# Nanobody mutations against the propanediol dehydratase medium subunit

The target is the medium subunit of Veillonella propanediol dehydratase, or possibly one domain of it: MEVIIAPKPTIMIYHHPNVSVETIQDLLFGIEEEGIPYSLEARAASDDILLMADEASHASALSVGVGCSADTLVLSYKNLPPHQFIYRLRNYKQAKQTMRALGANAARLVKGNPFKTDPGLEVAF

The starting nanobody, numbered sequentially along its chain, is: QVQLVESGGGLVQVGGSLRLSCVVSGSKLGLLYVGWYRQAPGKRREMVADIDFLSDIEYAGSVKGRFTISRDNAKKTSYLQMNNVKPEDTGVYYCRLTLTRDYWGQGTQVTVSS

A model of the two together, with the target as the first chain:
Amino acid sequence: MEVIIAPKPTIMIYHHPNVSVETIQDLLFGIEEEGIPYSLEARAASDDILLMADEASHASALSVGVGCSADTLVLSYKNLPPHQFIYRLRNYKQAKQTMRALGANAARLVKGNPFKTDPGLEVAF
Amino acid sequence: QVQLVESGGGLVQVGGSLRLSCVVSGSKLGLLYVGWYRQAPGKRREMVADIDFLSDIEYAGSVKGRFTISRDNAKKTSYLQMNNVKPEDTGVYYCRLTLTRDYWGQGTQVTVSS
Repeated sequence: MEVIIAPKPTIMIYHHPNVSVETIQDLLFGIEEEGIPYSLEARAASDDILLMADEASHASALSVGVGCSADTLVLSYKNLPPHQFIYRLRNYKQAKQTMRALGANAARLVKGNPFKTDPGLEVAF
Repeated sequence: QVQLVESGGGLVQVGGSLRLSCVVSGSKLGLLYVGWYRQAPGKRREMVADIDFLSDIEYAGSVKGRFTISRDNAKKTSYLQMNNVKPEDTGVYYCRLTLTRDYWGQGTQVTVSS
């Protein structure tokens, strides 16, 4: 007997294997506060974090992706040109509040709500 | 700074057609959330059509089947094609872009005459 369970649509977070959930906890809190589910998936480490975020956005049923290296987070969505971003945060370990804002903005993109502003977020607009 | 400029408004006869344009400057992103709204004198601004970041489109019931919203992210431009216009379509048409806040254009007047 087989039961087919369709997966829940989520924001996709691709991360380097050495990045722990504890390290990016505030990113996840930001997403959770806005009420949108997310998935985490370890991917082979790559220097091209913009591509990782783009790939995550295409894997996401909500079309929103986050790429996560040891020091950089990137928010993207699948209809951006390759190597584009919406927000980027470098050195995120020193910027918990900004990391939380980035997570909230991933969810707000899904919901169509205005993004939060934070001076630590590098913006593409 | 993000700026929105509507154009293409004017006088149009009942049953006629008009195409409105909204050109966005000051943003490197595409038009993630763009919509068209309209306001007649003495009334509140009302949604006419919008398109989200996945290209899902919503129309006000009063314009369904007559108006078409589209966007060209390469040109940073949204269009509102207005067909089979009615006197009730008269008003100032505004485009709206949502990023960190809602940005609005100055509006373009559409006047439907018999």

Every structure and outcome here comes from prediction, and none from measurement.

1. T98V, in CDR3, lowers computed binding relative to the starting design, which remains the incumbent. The threonine rests against target P114. Valine is about the same size but has a methyl in place of the hydroxyl, so the hydroxyl may matter, although the mutant is not placed reliably enough to show how.

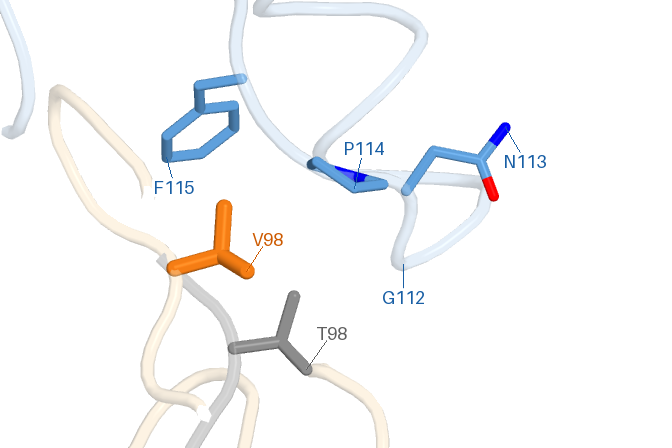
T98V near target G112, N113, P114 and F115, with the old side chain gray, the new one orange and target residues blue. Throughout, dashed lines are the polar contacts of just the one model drawn; the text goes by what most predictions agree on, which may be fewer bonds.

2. With R101K, also in CDR3, computed binding goes up, and the mutant becomes the incumbent. Arginine and lysine both just graze target P114, and both carry a positive charge. The contacts do not explain the gain.

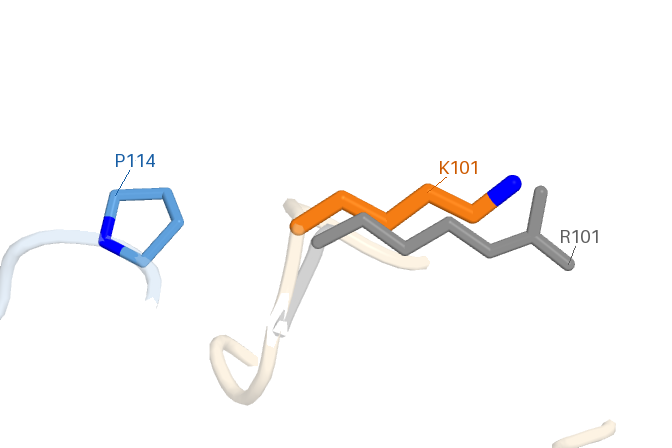
R101K beside target P114.

3. L29T, in CDR1, brings computed binding down. The incumbent's leucine lies against A124 and F125 at the end of the target chain. The mutant has no dependable model, but a shorter, more polar side chain is plausibly a poorer partner for these nonpolar residues.

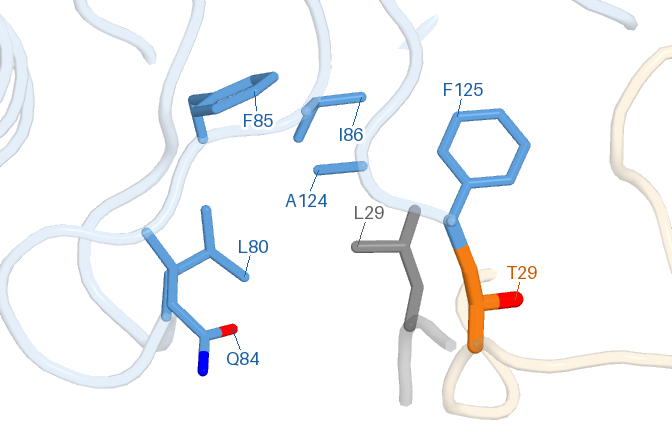
L29T with target I86, A124, F125 and nearby residues.

4. When CDR1 takes Y33R, computed binding falls. The tyrosine sits against target G112 and hydrogen bonds to the backbone of L109, V110 and G112, where a target helix ends. Arginine can also donate hydrogen bonds, but its flexible, charged chain may be a poor substitute for a rigid ring. Where it would sit is uncertain.

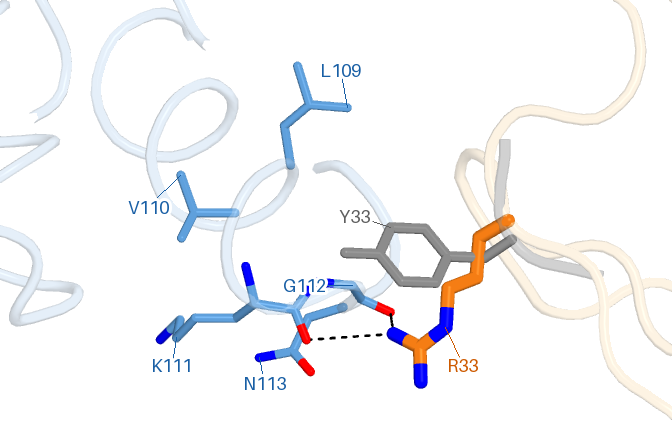
Y33R alongside target residues L109 through N113.

5. Y33M, at the same position, sends computed binding far below the incumbent's. The prediction does not settle on a complex, so the explanation rests on chemistry. Methionine offers nonpolar bulk, but it has neither a flat ring to lay against target G112 nor a hydroxyl to engage the neighboring backbone.

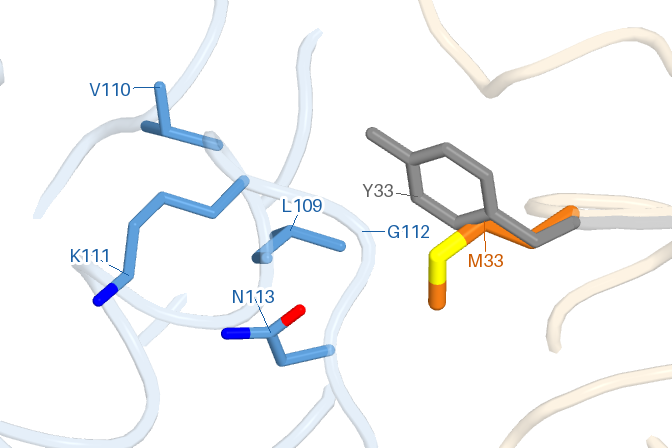
Y33M and the target stretch from L109 to N113.

6. In CDR2, F53H causes a large drop in computed binding. The phenylalanine nestles among target V64, Y77, L109 and V110, a largely hydrophobic patch built from strand and helix residues. Histidine keeps a ring but is smaller and more polar, which probably suits this patch badly. Its own contacts cannot be assigned with confidence.

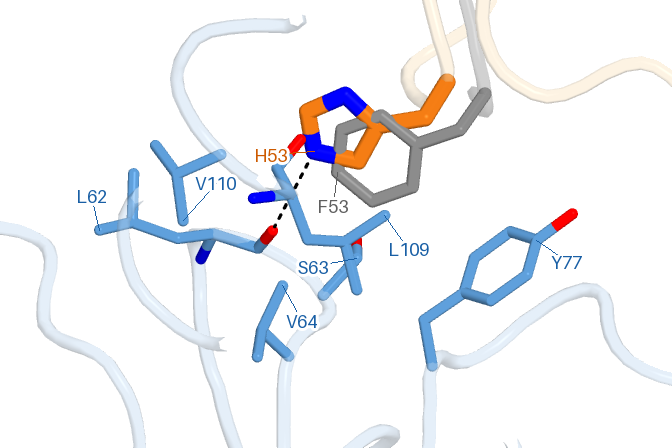
F53H among target V64, Y77, L109 and V110.

7. Computed binding goes down with L54Q, one position further along CDR2. The leucine leans on target S63. Although serine is polar, a polar partner need not be an improvement, and glutamine may give up packing without gaining a useful hydrogen bond. The mutant's geometry is too uncertain to check this.

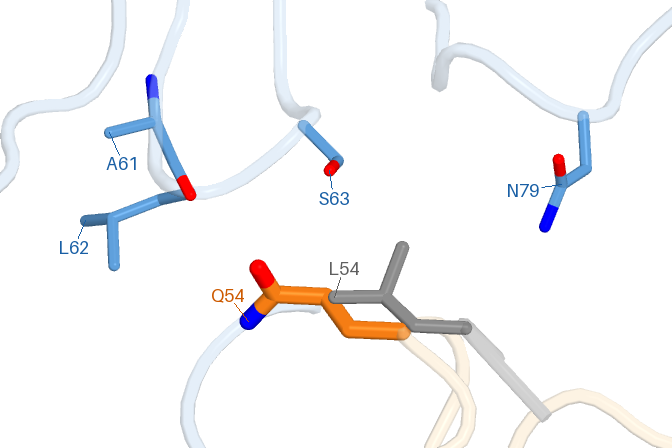
L54Q near target A61, L62, S63 and N79.

8. F53D lowers computed binding sharply. It removes the ring that meets target V64, Y77, L109 and V110, and no trustworthy arrangement emerges. Aspartate is probably too short to cover that surface, and burying its charge among hydrophobic side chains would be costly.

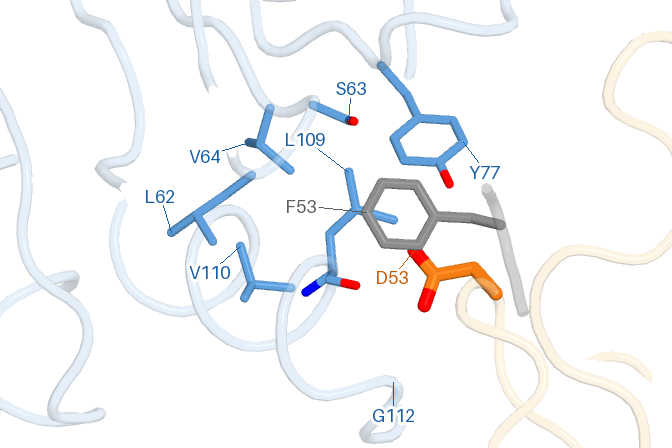
F53D with target V64, Y77, L109 and V110 around it.

9. T100V, in CDR3, leaves computed binding about level, so the incumbent keeps its threonine. Both side chains contact target T117 and F125, and valine also reaches F115. An added contact in a model does not necessarily make a better design.

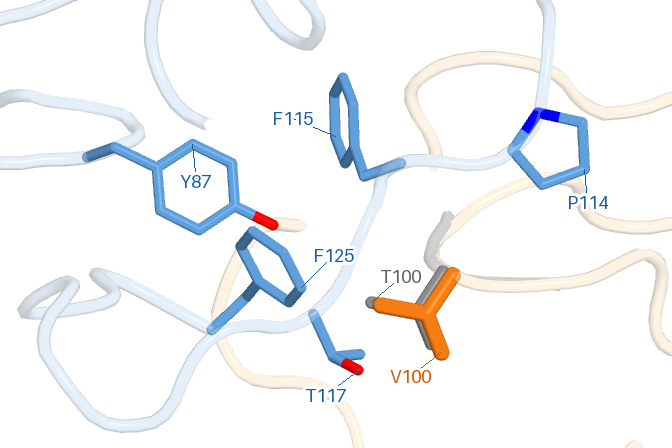
T100V beside target F115, T117 and F125.

10. Under F53I, computed binding again goes down steeply. Isoleucine is hydrophobic, so that property alone seems insufficient for the patch around target V64 and Y77. The mutant cannot be positioned reliably, but taken with histidine and aspartate, it suggests that this site needs a broad, flat, nonpolar ring.

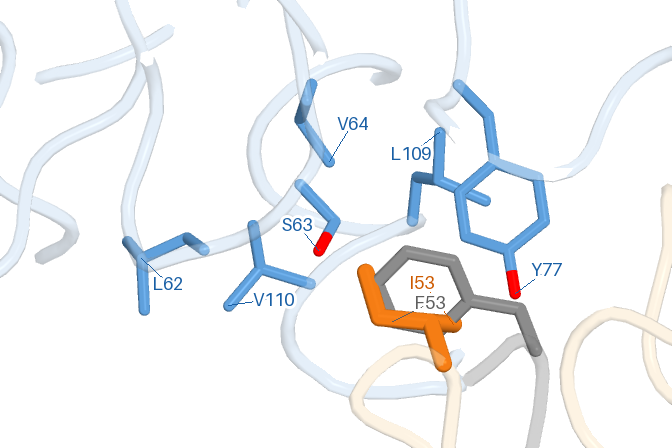
F53I amid target V64, Y77, L109 and V110.

11. D102Y, in CDR3, raises computed binding by a large margin and joins R101K in the incumbent. The aspartate only brushes target P114, whereas the tyrosine packs against it. Aromatic rings pair well with proline rings, which is a likely source of the gain. Removing the negative charge may contribute too.

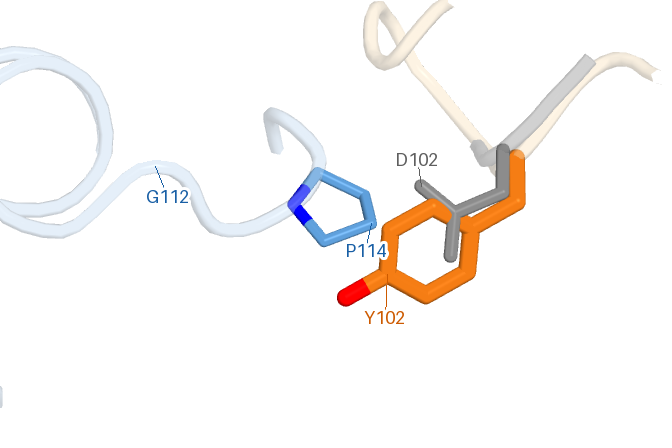
D102Y near target G112 and P114.

12. T100V, now made on the incumbent carrying Y102, takes computed binding down. Threonine and valine both touch target T117 and F125, and this time valine adds no contact with F115. That contact may have offset the loss of the hydroxyl in trial 9. Whatever the cause, the same mutation can fare differently once a nearby residue has changed.

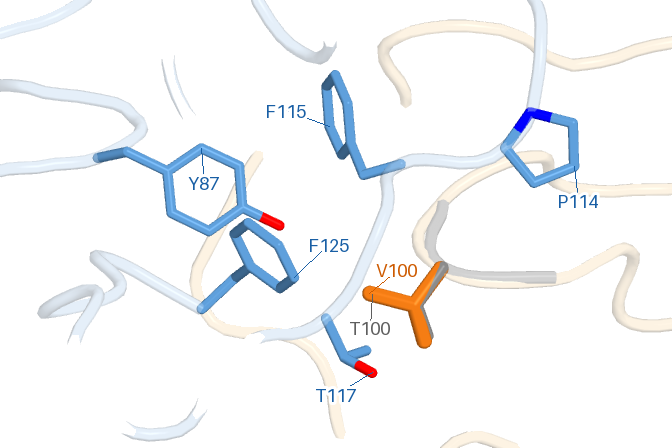
T100V with target P114, F115, T117 and F125.

13. Back in CDR1, Y33H produces a large fall in computed binding. Histidine still meets target G112, but it loses the tyrosine's packing on L109 and its hydrogen bonds to the backbone of L109 and V110. Together with the arginine and methionine results, this suggests that the position needs both the ring and the reach of its hydroxyl.

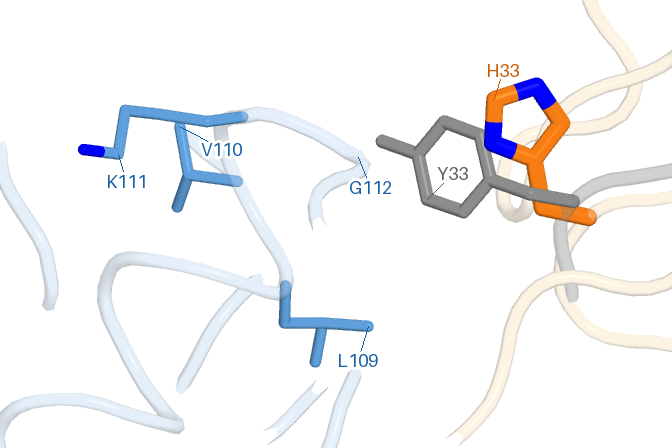
Y33H next to target L109, V110, K111 and G112.

14. L29V reduces computed binding. In this incumbent the leucine contacts target I86 and F125. Valine keeps F125 but trades I86 for A124, and a new contact between nanobody K28 and target F125 does not rescue the design. Valine and threonine are both shorter and branch closer to the backbone, so leucine's length or shape probably matters here.

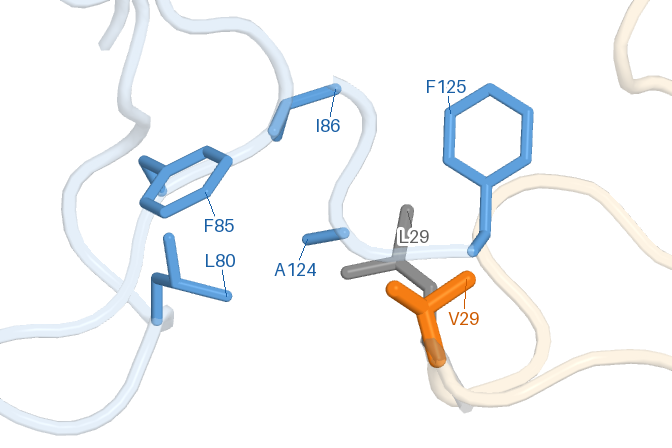
L29V among target I86, A124 and F125.

15. With T98N in CDR3, computed binding declines. Asparagine preserves the contact with target P114 and even adds a hydrogen bond to the backbone of G112, so the contacts do not account for the loss. Since valine also fares worse, the position may prefer threonine's combination of a compact branch and a hydroxyl.

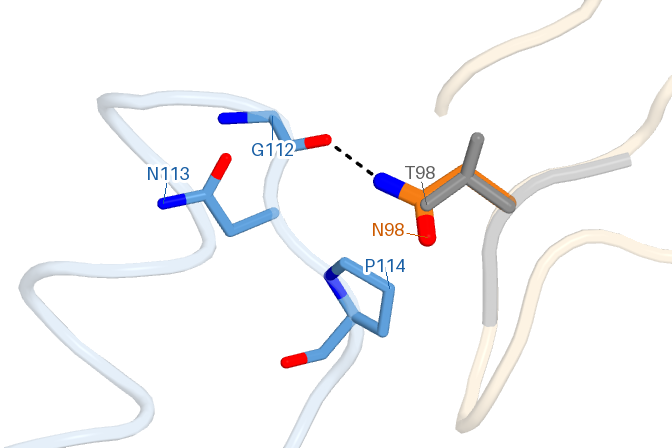
T98N beside target G112, N113 and P114.

16. L32F, in CDR1, drives computed binding far down. The leucine touches both Y77 and F115 of the target, while phenylalanine retains only Y77. Next door, nanobody Y33 loses its hydrogen bond to the backbone of target V110. The larger ring seems to fit this space poorly and to disturb its neighbor as well.

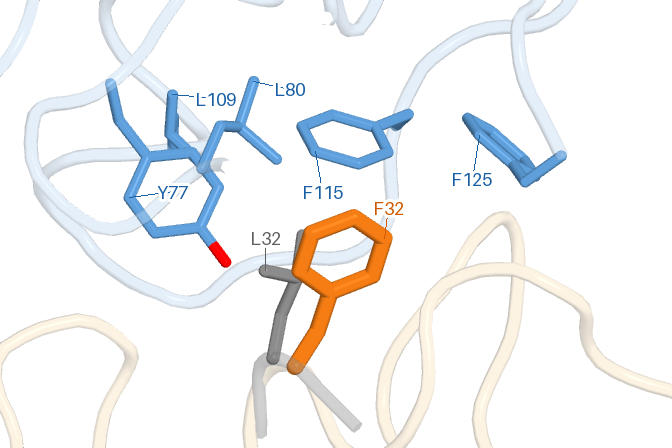
L32F with target Y77, L109, F115 and surrounding residues.

17. G30N, also in CDR1, lifts computed binding and is carried into the incumbent. The glycine has no consistent contact with the target, whereas asparagine hydrogen bonds to target Y77. The gain probably comes from giving a polar partner to a tyrosine that nanobody L32 and F53 already pack against.

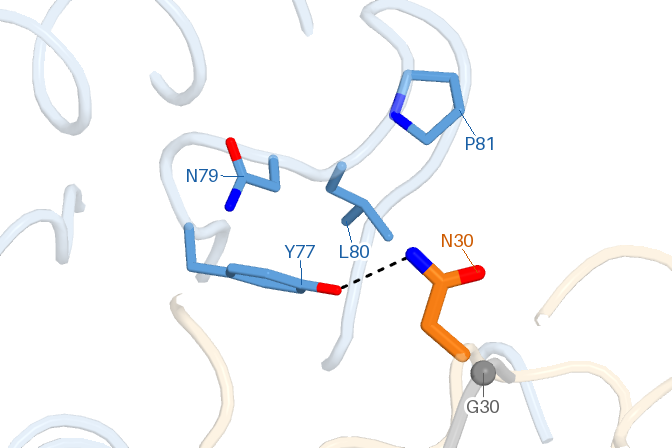
G30N near target Y77, N79, L80 and P81.

The best design of the run combines G30N, R101K and D102Y. Its computed binding is far above that of the starting nanobody, and its interface is predicted with confidence.

Its sequence is: QVQLVESGGGLVQVGGSLRLSCVVSGSKLNLLYVGWYRQAPGKRREMVADIDFLSDIEYAGSVKGRFTISRDNAKKTSYLQMNNVKPEDTGVYYCRLTLTKYYWGQGTQVTVSS

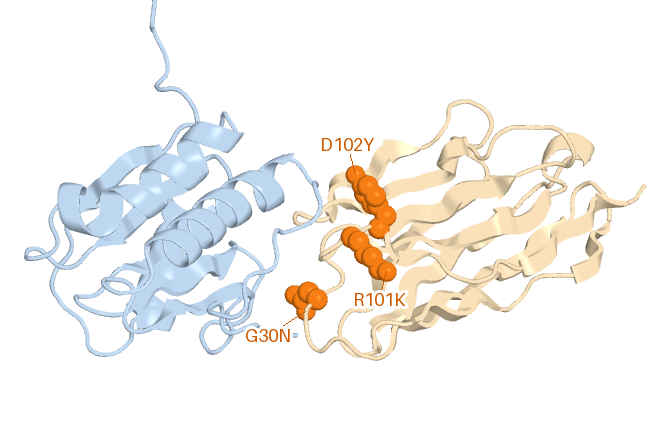
The whole final complex, with the target pale blue, the nanobody pale orange and the side chains changed by G30N, R101K and D102Y as orange spheres.

Against this target, the predictions favor aromatic side chains at three binder positions. F53 supplies a nonpolar ring for target V64, Y77 and L109. Y33 lies against target L109 and G112 while hydrogen bonding to the backbone at the helix end. Y102 packs against target P114 and brings the largest gain.

Around these, the models prefer leucine at binder position 29 for target I86 and F125, at 32 for target Y77 and F115, and at 54 for target S63. They also favor asparagine at 30 for its hydrogen bond to target Y77, threonine at 98 and 100, and, for reasons that remain unclear, lysine over arginine at 101. Binder L99 pairs backbone to backbone with target F115 and contacts F125, though no trial tests its side chain.

The changes to avoid, judging by computed binding, are replacing the ring of binder F53 or Y33, enlarging L32, shortening L29 and making L54 polar. Even a swap as modest as threonine to valine brings no predicted benefit at 98 or 100.